# Reading a minibinder interface on a phage tail terminator-like protein

A tryptophan, with its broad indole ring, sits in a loop of the phage tail terminator-like protein from Pyramidobacter. That loop and a neighboring helix formed the site for a helical minibinder of 79 residues. All structures and outcomes described here are unverified predictions from a structural model.

Target sequence: MAIDYREELNALCQAFHARWGDETPVAWENVSYSPQSGVPWVRFSVRPAKSSQVTIGNPGNNVFRYPGIVDVQVFTPKHGGMTEAARLADKAIGIFHDLILDGFVFSEGYLTVPASSDDAWHQVNVTVEYRRSTVK

Starting binder sequence: SSIEELLEEIDINIVMMEFLMELMSEILERMKKTIKDGKDIKKMKKDLKQFMGLFEQYLAASKNAKKSAKELKKVLDSN

In silico complex, binder last:
Amino acid sequence: MAIDYREELNALCQAFHARWGDETPVAWENVSYSPQSGVPWVRFSVRPAKSSQVTIGNPGNNVFRYPGIVDVQVFTPKHGGMTEAARLADKAIGIFHDLILDGFVFSEGYLTVPASSDDAWHQVNVTVEYRRSTVK
Amino acid sequence: SSIEELLEEIDINIVMMEFLMELMSEILERMKKTIKDGKDIKKMKKDLKQFMGLFEQYLAASKNAKKSAKELKKVLDSN
Repeated sequence: MAIDYREELNALCQAFHARWGDETPVAWENVSYSPQSGVPWVRFSVRPAKSSQVTIGNPGNNVFRYPGIVDVQVFTPKHGGMTEAARLADKAIGIFHDLILDGFVFSEGYLTVPASSDDAWHQVNVTVEYRRSTVK
Repeated sequence: SSIEELLEEIDINIVMMEFLMELMSEILERMKKTIKDGKDIKKMKKDLKQFMGLFEQYLAASKNAKKSAKELKKVLDSN
């Protein structure tokens, strides 16, 4: 069931945009992006997973749960950028920690550092698991 | 089916185009306000750069949608 992916993608993008503001340029989901050299930037991604029905009742009275993942990949200049990477990652985690979005429940965000690195960029990844519940 | 997958890809790119247009419109409204509030040229230049970056992402989404539509045509023509 992919009918709600469109709504999830838009809602999550809008919520992040509103709270991230002008912090950095954002490479949005599913589109190519050419970063400016020396300028921190982030990629915002949404990965929905298989939905499940969590209640049983008459049609129109059932709760369905749509789990997924939000990723914020933080890129900062290789030289002098590690403190900024940590700050931006903390902001991204904080955004979802405080977020009230109707029908969504967010897990606490966590941070990983990729095993390999780019010549130009430090990369830190923020992952936030979510689930969205709807009544059908 | 590959038809359903291609339709979903088109739909995702249309959603991103709609979102990006909203962001571009927000920046345009901000620029209009800046003119009314005293024409801060430095702020105008910053906003224009952001607008152009979003527009490039919008164009990328439109190209993705067109590519998927062309692939869908090939699939439909093969059946």

In the starting model, the binder's first helix lay along the target's helix from Y5 to H17 and reached the target's tryptophan, W28. Its second helix followed the target's loop from V26 to Q36. Each design below was made from the working design, meaning the best one up to that point, and was compared with it.

## Design 1: L23→M + Q57→Y

Taken as a pair, L23→M + Q57→Y appeared to disfavor predicted binding strongly. Binder L23, in the first helix, had rested against the target's H17 and W28. Binder Q57, in the second, had hydrogen-bonded to the backbone of the target's V26 and W28 while touching V31 and Y33.

The variant could not be placed reliably on the target. Tyrosine is bulkier than glutamine and lacks an amide that can both donate and accept hydrogen bonds, while methionine is more flexible than leucine. Either replacement could have been responsible, and neither was kept.

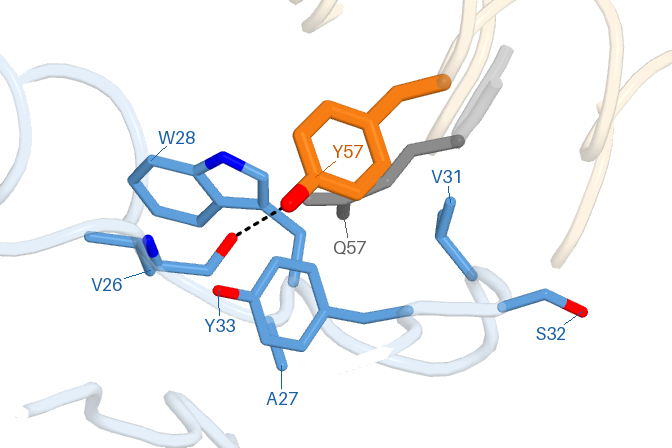
Q57→Y beside the target's V26, W28, V31 and Y33, with the old side chain in gray, the new one in orange and target residues in blue. Dashes in these pictures mark polar contacts in a single prediction; the discussion ignores those that don't recur across predictions.

## Design 2: N13→L + F19→H

Relative to the working design, N13→L + F19→H was predicted to make the interaction much weaker. In the binder's first helix, N13 had hydrogen-bonded to the target's N30, and F19 had nestled among the target's C13, Q14, H17 and W28.

No dependable bound structure emerged. A leucine side chain cannot form hydrogen bonds, and histidine is smaller and more polar than phenylalanine, so both positions plausibly suffered. The pair was discarded.

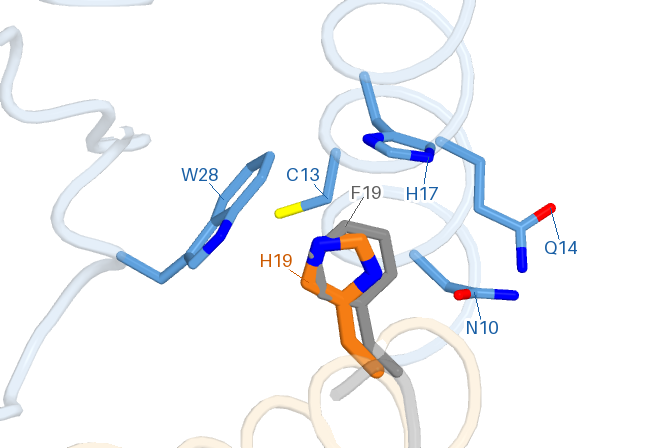
F19→H near the target's C13, Q14, H17 and W28.

## Design 3: K49→N

The K49→N variant was predicted to bind about as well as the working design. Binder K49, in the second helix, had hydrogen-bonded to the target's Q36, whereas the shorter asparagine made no lasting contact. Elsewhere, binder R30 gained a salt bridge with the target's D22. The bond to Q36 therefore seemed dispensable, although the new bridge may have offset its loss. K49 stayed.

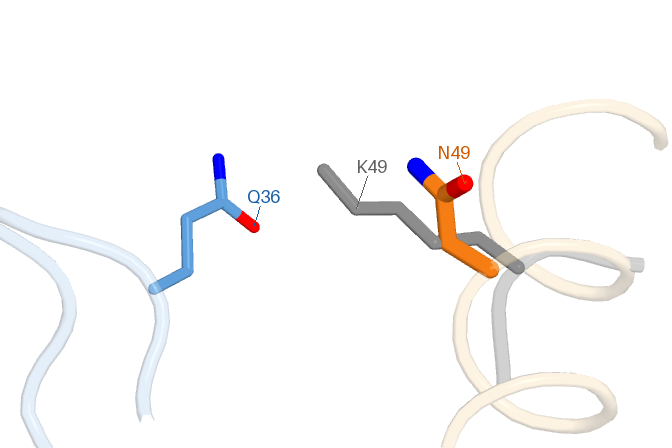
K49→N beside the target's Q36.

## Design 4: L20→A

With L20→A, the binder was expected to associate with the target far less readily. L20, in its first helix, had lain against the target's W28, and with alanine there the binding arrangement became uncertain.

Because this replacement came alone, the loss could be assigned to one position. Alanine suits a helix well, so the likely problem was missing nonpolar bulk: a methyl group cannot cover an indole ring as leucine does. L20 was retained.

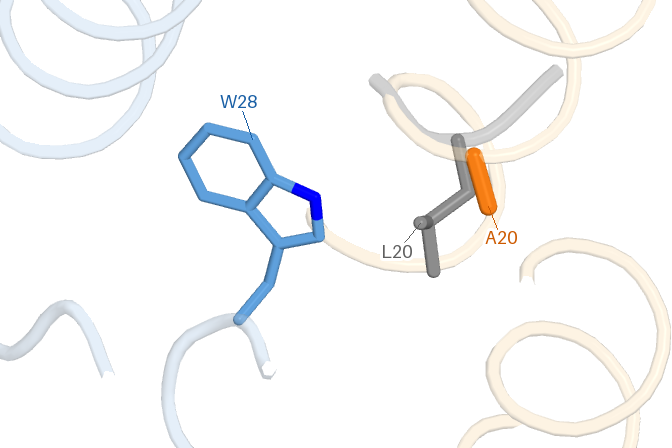
L20→A beside the target's W28.

## Design 5: R30→N

Taken on its own, R30→N appeared to disfavor binding in the model. Binder R30, in the first helix, had only grazed the target's D22, and asparagine made no persistent contact. Binder D11 picked up a contact with the target's M1.

These small changes did not readily explain the result. One possibility is that arginine's positive charge attracted the acidic D22 even without close contact. The replacement was dropped.

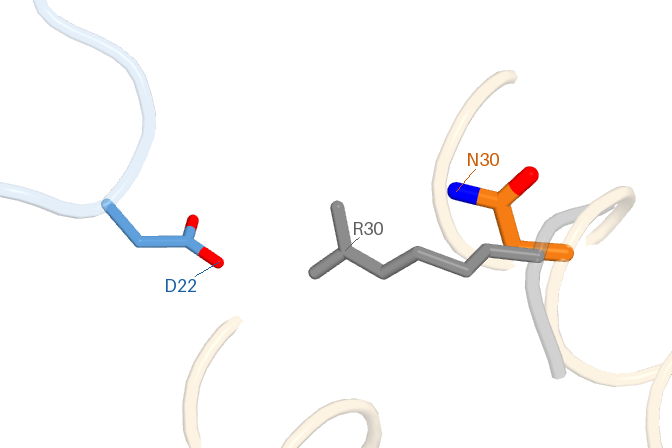
R30→N near the target's D22.

## Design 6: V15→G + Q50→F

Relative to the working design, V15→G + Q50→F was predicted to make the interaction stronger. In the binder's second helix, Q50 had hardly reached the target's D22, but phenylalanine lay against D22, T24 and P25. In the first helix, V15 had contacted the target's R6, L9 and N10, whereas glycine only brushed R6.

Other contacts shifted too. Binder R30 formed a salt bridge with the target's D22, and binder E56 met the target's Y33, although binder D47 came close to the like-charged D22. Binder I12, M16 and K49 lost their respective contacts with the target's N30 and C13 and the hydrogen bond to Q36.

An aromatic ring against proline is a familiar favorable pairing and may explain the gain, but neither replacement was tested alone. Both entered the working design.

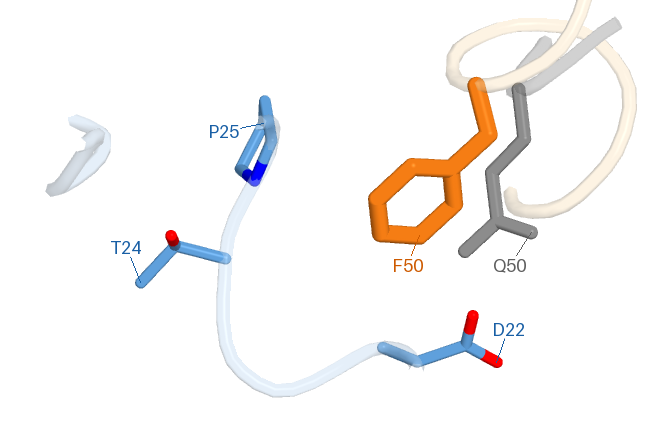
Q50→F beside the target's D22, T24 and P25.

## Design 7: I12→L + E56→D

The I12→L + E56→D variant was predicted to bind about as well as the working design. Binder I12, in the first helix, had touched the target's Y5, and leucine reached both Y5 and R6. Binder E56, in the second, had contacted the target's Y33 and S34, hydrogen-bonding to the serine's backbone and side chain. Aspartate, one carbon shorter, held none of these contacts.

Either those exposed hydrogen bonds were worth little or leucine compensated for them. The working design was unchanged.

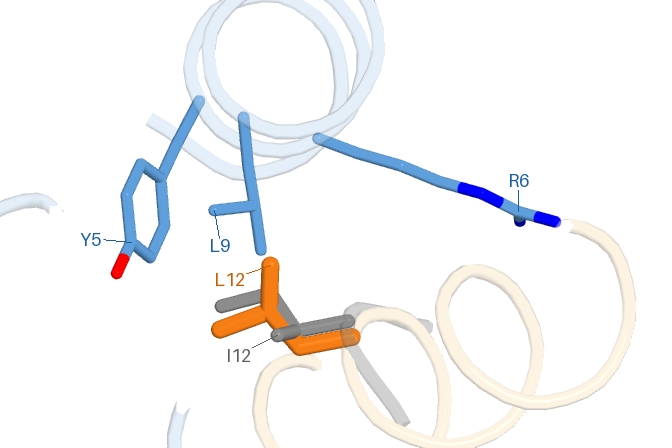
I12→L near the target's Y5, R6 and L9.

## Design 8: I14→Q + A60→L

With I14→Q + A60→L, the binder was expected to associate far less readily. I14, in its first helix, had only skimmed the target's R6, while A60, in its second, had sat against the target's V31.

The model found no convincing complex. Leucine may have been too large for the space beside the loop, though losing the nonpolar isoleucine could also have unsettled the binder's fold. Neither replacement was carried forward.

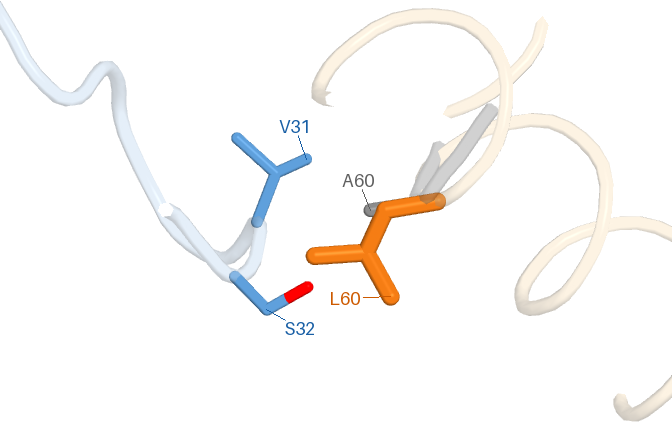
A60→L near the target's V31 and S32, with the variant superimposed on the earlier design's pose.

## Design 9: E18→G + Q57→E

Taken together, E18→G + Q57→E appeared to disfavor predicted binding strongly. Binder E18, in the first helix, had formed a salt bridge with the target's R6. Binder Q57 had maintained its hydrogen bonds to the target's loop backbone while touching A27, V31 and Y33.

The variant's placement was unreliable. Glycine removes the charge and tends to loosen a helix. Glutamate has nearly the shape of glutamine but, when charged, cannot donate a hydrogen bond to a backbone carbonyl. Both effects may have contributed, and the pair was set aside.

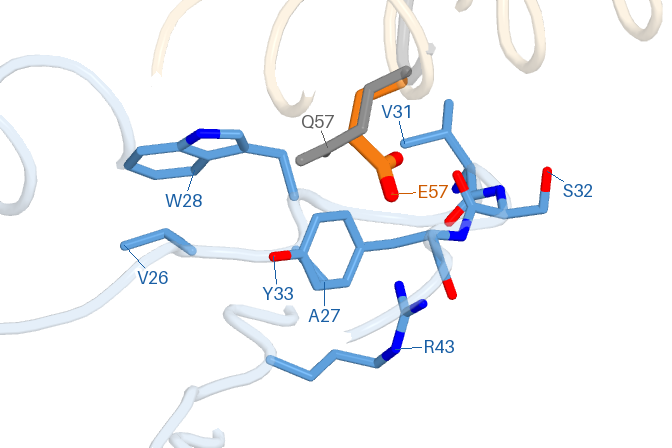
Q57→E near the target's V26, W28, V31 and Y33, with the variant overlaid on the earlier design's pose.

## Design 10: F50→H + Q57→V

Relative to the working design, F50→H + Q57→V was predicted to make the interaction much weaker, and no clear binding mode remained. Histidine offered a smaller, more polar ring where binder F50 had covered the target's D22, T24 and P25. Valine offered no side-chain hydrogen bonds where binder Q57 had engaged the backbone of the target's V26 and W28.

Tyrosine, glutamate and valine at position 57 had all accompanied large losses. This suggested a need for the amide, although each had come with another replacement. F50 and Q57 stayed.

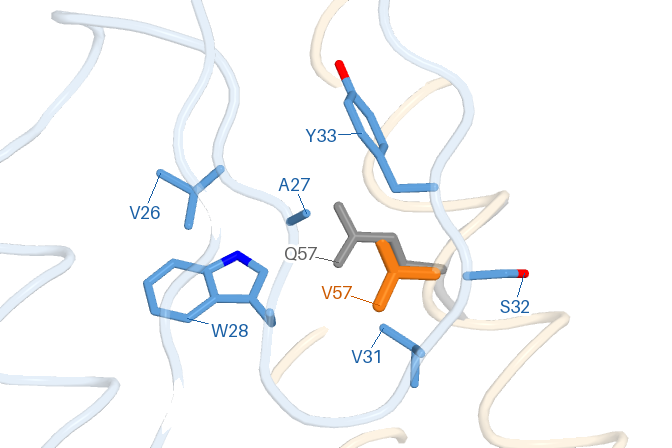
Q57→V near the target's V26, W28, V31 and Y33, with the variant placed on the earlier design's pose.

## Design 11: F19→K + F50→L

The F19→K + F50→L variant was predicted to bind much worse. Lysine put a flexible, charged chain where the ring of binder F19 had fitted among the target's C13, Q14, H17 and W28. Leucine removed the binder's flat aromatic face from beside the target's P25.

The resulting complex was too uncertain to interpret. Burying a charge at position 19 would probably be costly, but the two effects could not be separated here. Both phenylalanines were retained.

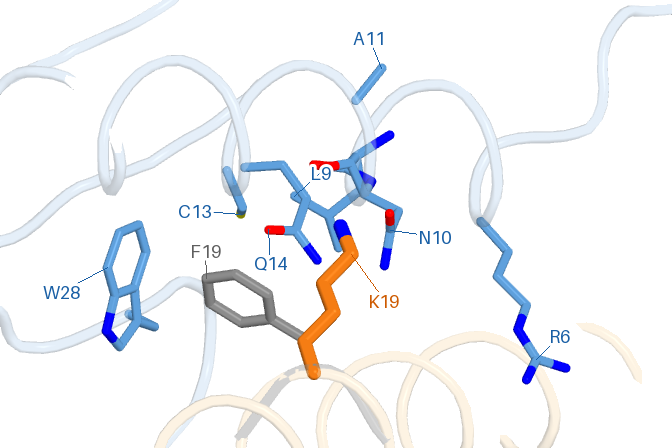
F19→K near the target's C13, Q14 and W28, with the variant superimposed on the earlier design's pose.

## Design 12: K49→Q + F50→Y

With K49→Q + F50→Y, the binder was expected to associate about as readily as the working design. Glutamine at binder position 49 rested against the target's Q36, which lysine had scarcely touched. Tyrosine at position 50 kept contact with the target's D22 and P25 and added a hydrogen bond to the D22 backbone, but no longer lay against T24.

The shared six-membered ring probably preserved what mattered, with no evident net benefit from the hydroxyl. The pair was not adopted.

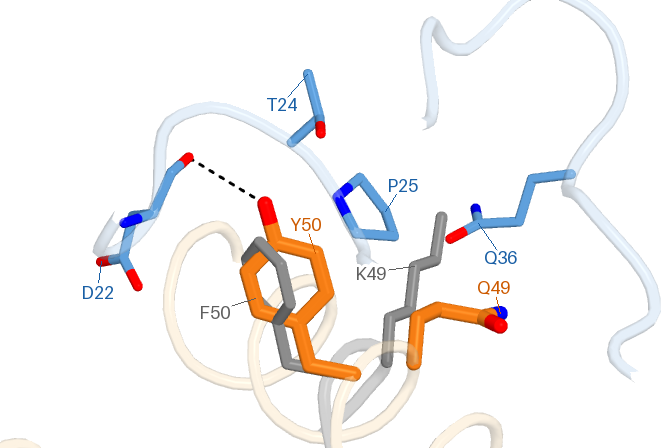
K49→Q + F50→Y beside the target's D22, T24, P25 and Q36.

## Design 13: F19→H + N64→D

In combination, F19→H + N64→D appeared to disfavor binding strongly in the model, which gave no trustworthy complex. Histidine again replaced the binder's phenylalanine beside the target's C13 and W28. Binder N64, in the second helix, had hydrogen-bonded to the backbone of the target's N30, and aspartate lacks asparagine's donor group.

Every design with a polar residue at position 19 had fared poorly, consistent with a need for a nonpolar ring, though none isolated that position. Neither replacement was kept.

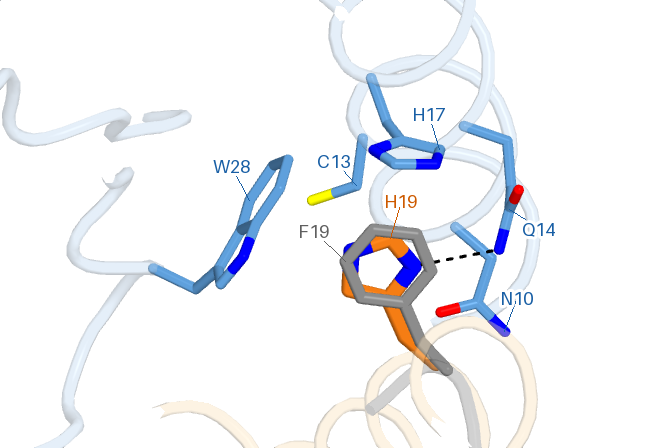
F19→H among the target's N10, C13, Q14, H17 and W28.

## Design 14: E18→W + A61→L

Relative to the working design, E18→W + A61→L was predicted to make the interaction weaker. Tryptophan gave up binder E18's salt bridge with the target's R6 and found no stable contact in return. In the binder's second helix, leucine at position 61 pressed against the target's V31, which alanine had only grazed.

Binder M16 regained the target's C13, but binder E56 lost its contact with the target's Y33 and its hydrogen bonds to S34. The added packing apparently did not repay the lost polar interactions, and the pair was rejected.

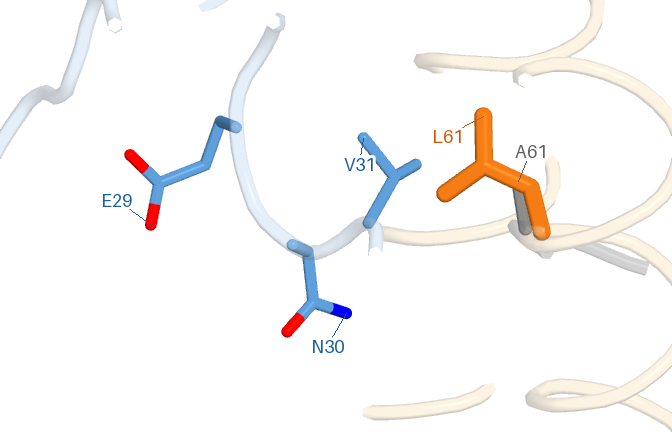
A61→L near the target's E29, N30 and V31.

## Design 15: E22→T + F50→L

The E22→T + F50→L variant was predicted to bind worse. Binder E22, in the first helix, had hydrogen-bonded to the target's Q14, a contact the shorter threonine did not sustain. Leucine at binder position 50 only brushed the target's D22 and P25.

Binder E56 also stopped resting against the target's S34. Binder D47 was no longer close to the target's D22, but any relief of repulsion seemed insufficient to offset the losses. The working design stood.

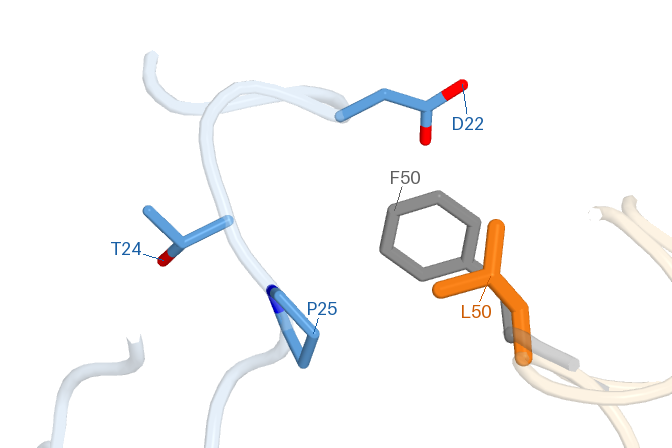
F50→L beside the target's D22, T24 and P25.

## Design 16: A60→S

With A60→S, the binder was expected to associate with the target more readily. Serine preserved alanine's contact with the target's V31, reached S32, and hydrogen-bonded to both the backbone and side chain of S32.

The gain belonged to this replacement alone. Serine probably suited the position because it supplied a hydroxyl with little added bulk, a reading consistent with the poor result of the leucine-containing design 8. S60 joined the working design.

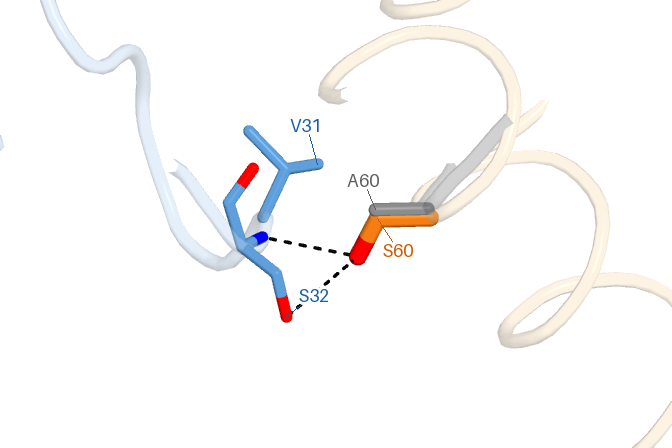
A60→S beside the target's V31 and S32.

## Design 17: F50→A + E56→Q

Taken as a pair, F50→A + E56→Q appeared to disfavor predicted binding. Alanine at binder position 50 lost the contacts with the target's D22, T24 and P25. Glutamine at position 56 kept a hydrogen bond to the side chain of the target's S34, but lost the backbone bond and the packing against Y33 and S34.

Binder K49 regained its hydrogen bond to the target's Q36, while binder Q57 lost contact with the target's A27 and Y33. Since design 7 had tolerated losing E56's contacts, the missing ring was the likelier cause. Neither replacement was kept.

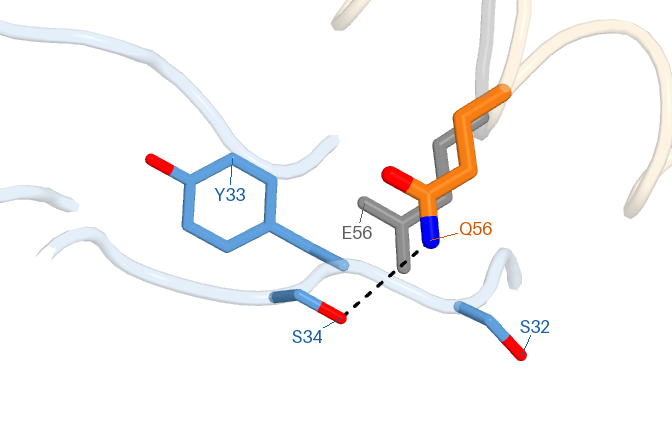
E56→Q near the target's S32, Y33 and S34.

## The final design

The best design overall was design 16, carrying V15→G + Q50→F + A60→S. It was predicted to bind far better than the starting binder, and its interface was modelled with confidence.

Final binder sequence: SSIEELLEEIDINIGMMEFLMELMSEILERMKKTIKDGKDIKKMKKDLKFFMGLFEQYLSASKNAKKSAKELKKVLDSN

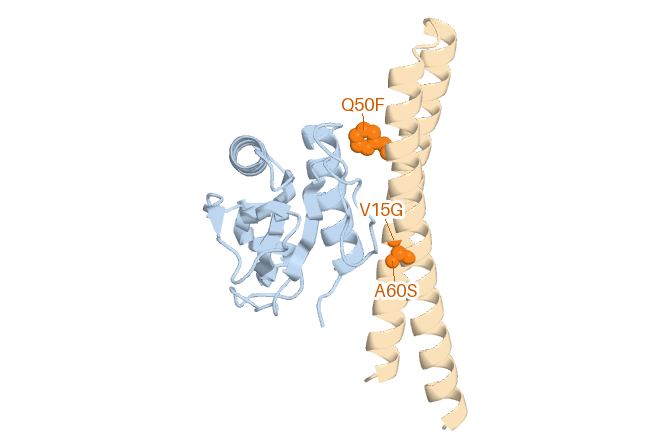
The whole final complex, with the target in pale blue, the binder in pale orange and side chains that differ from the start as orange spheres.

## What this target wants from a binder

The predictions favored a nonpolar cluster around the target's W28, supplied by binder M16, F19, L20 and L23. The evidence was most direct for leucine at position 20, while paired replacements supported phenylalanine at 19.

Along the target's loop, they favored a large aromatic side chain, phenylalanine or tyrosine, at binder position 50 against P25. They also favored glutamine at 57 for the backbone of the target's V26 and W28, and a small hydroxyl-bearing serine at 60 for the target's S32. Binder N64 added a bond to the backbone of the target's N30.

Around the edge, the preferred design placed acidic D11 and E18 opposite the target's R6, E22 and E26 opposite the target's Q14 and H17, and basic R30 opposite the target's D22. Binder positions 12, 49 and 56 appeared more tolerant, and position 15 accepted glycine.

The predictions argued against trimming binder L20 or removing the charge of R30. Less directly, they also argued against polar residues at 19, smaller side chains at 50, loss of the amide at 57, bulk at 60 and loss of the acid at 18.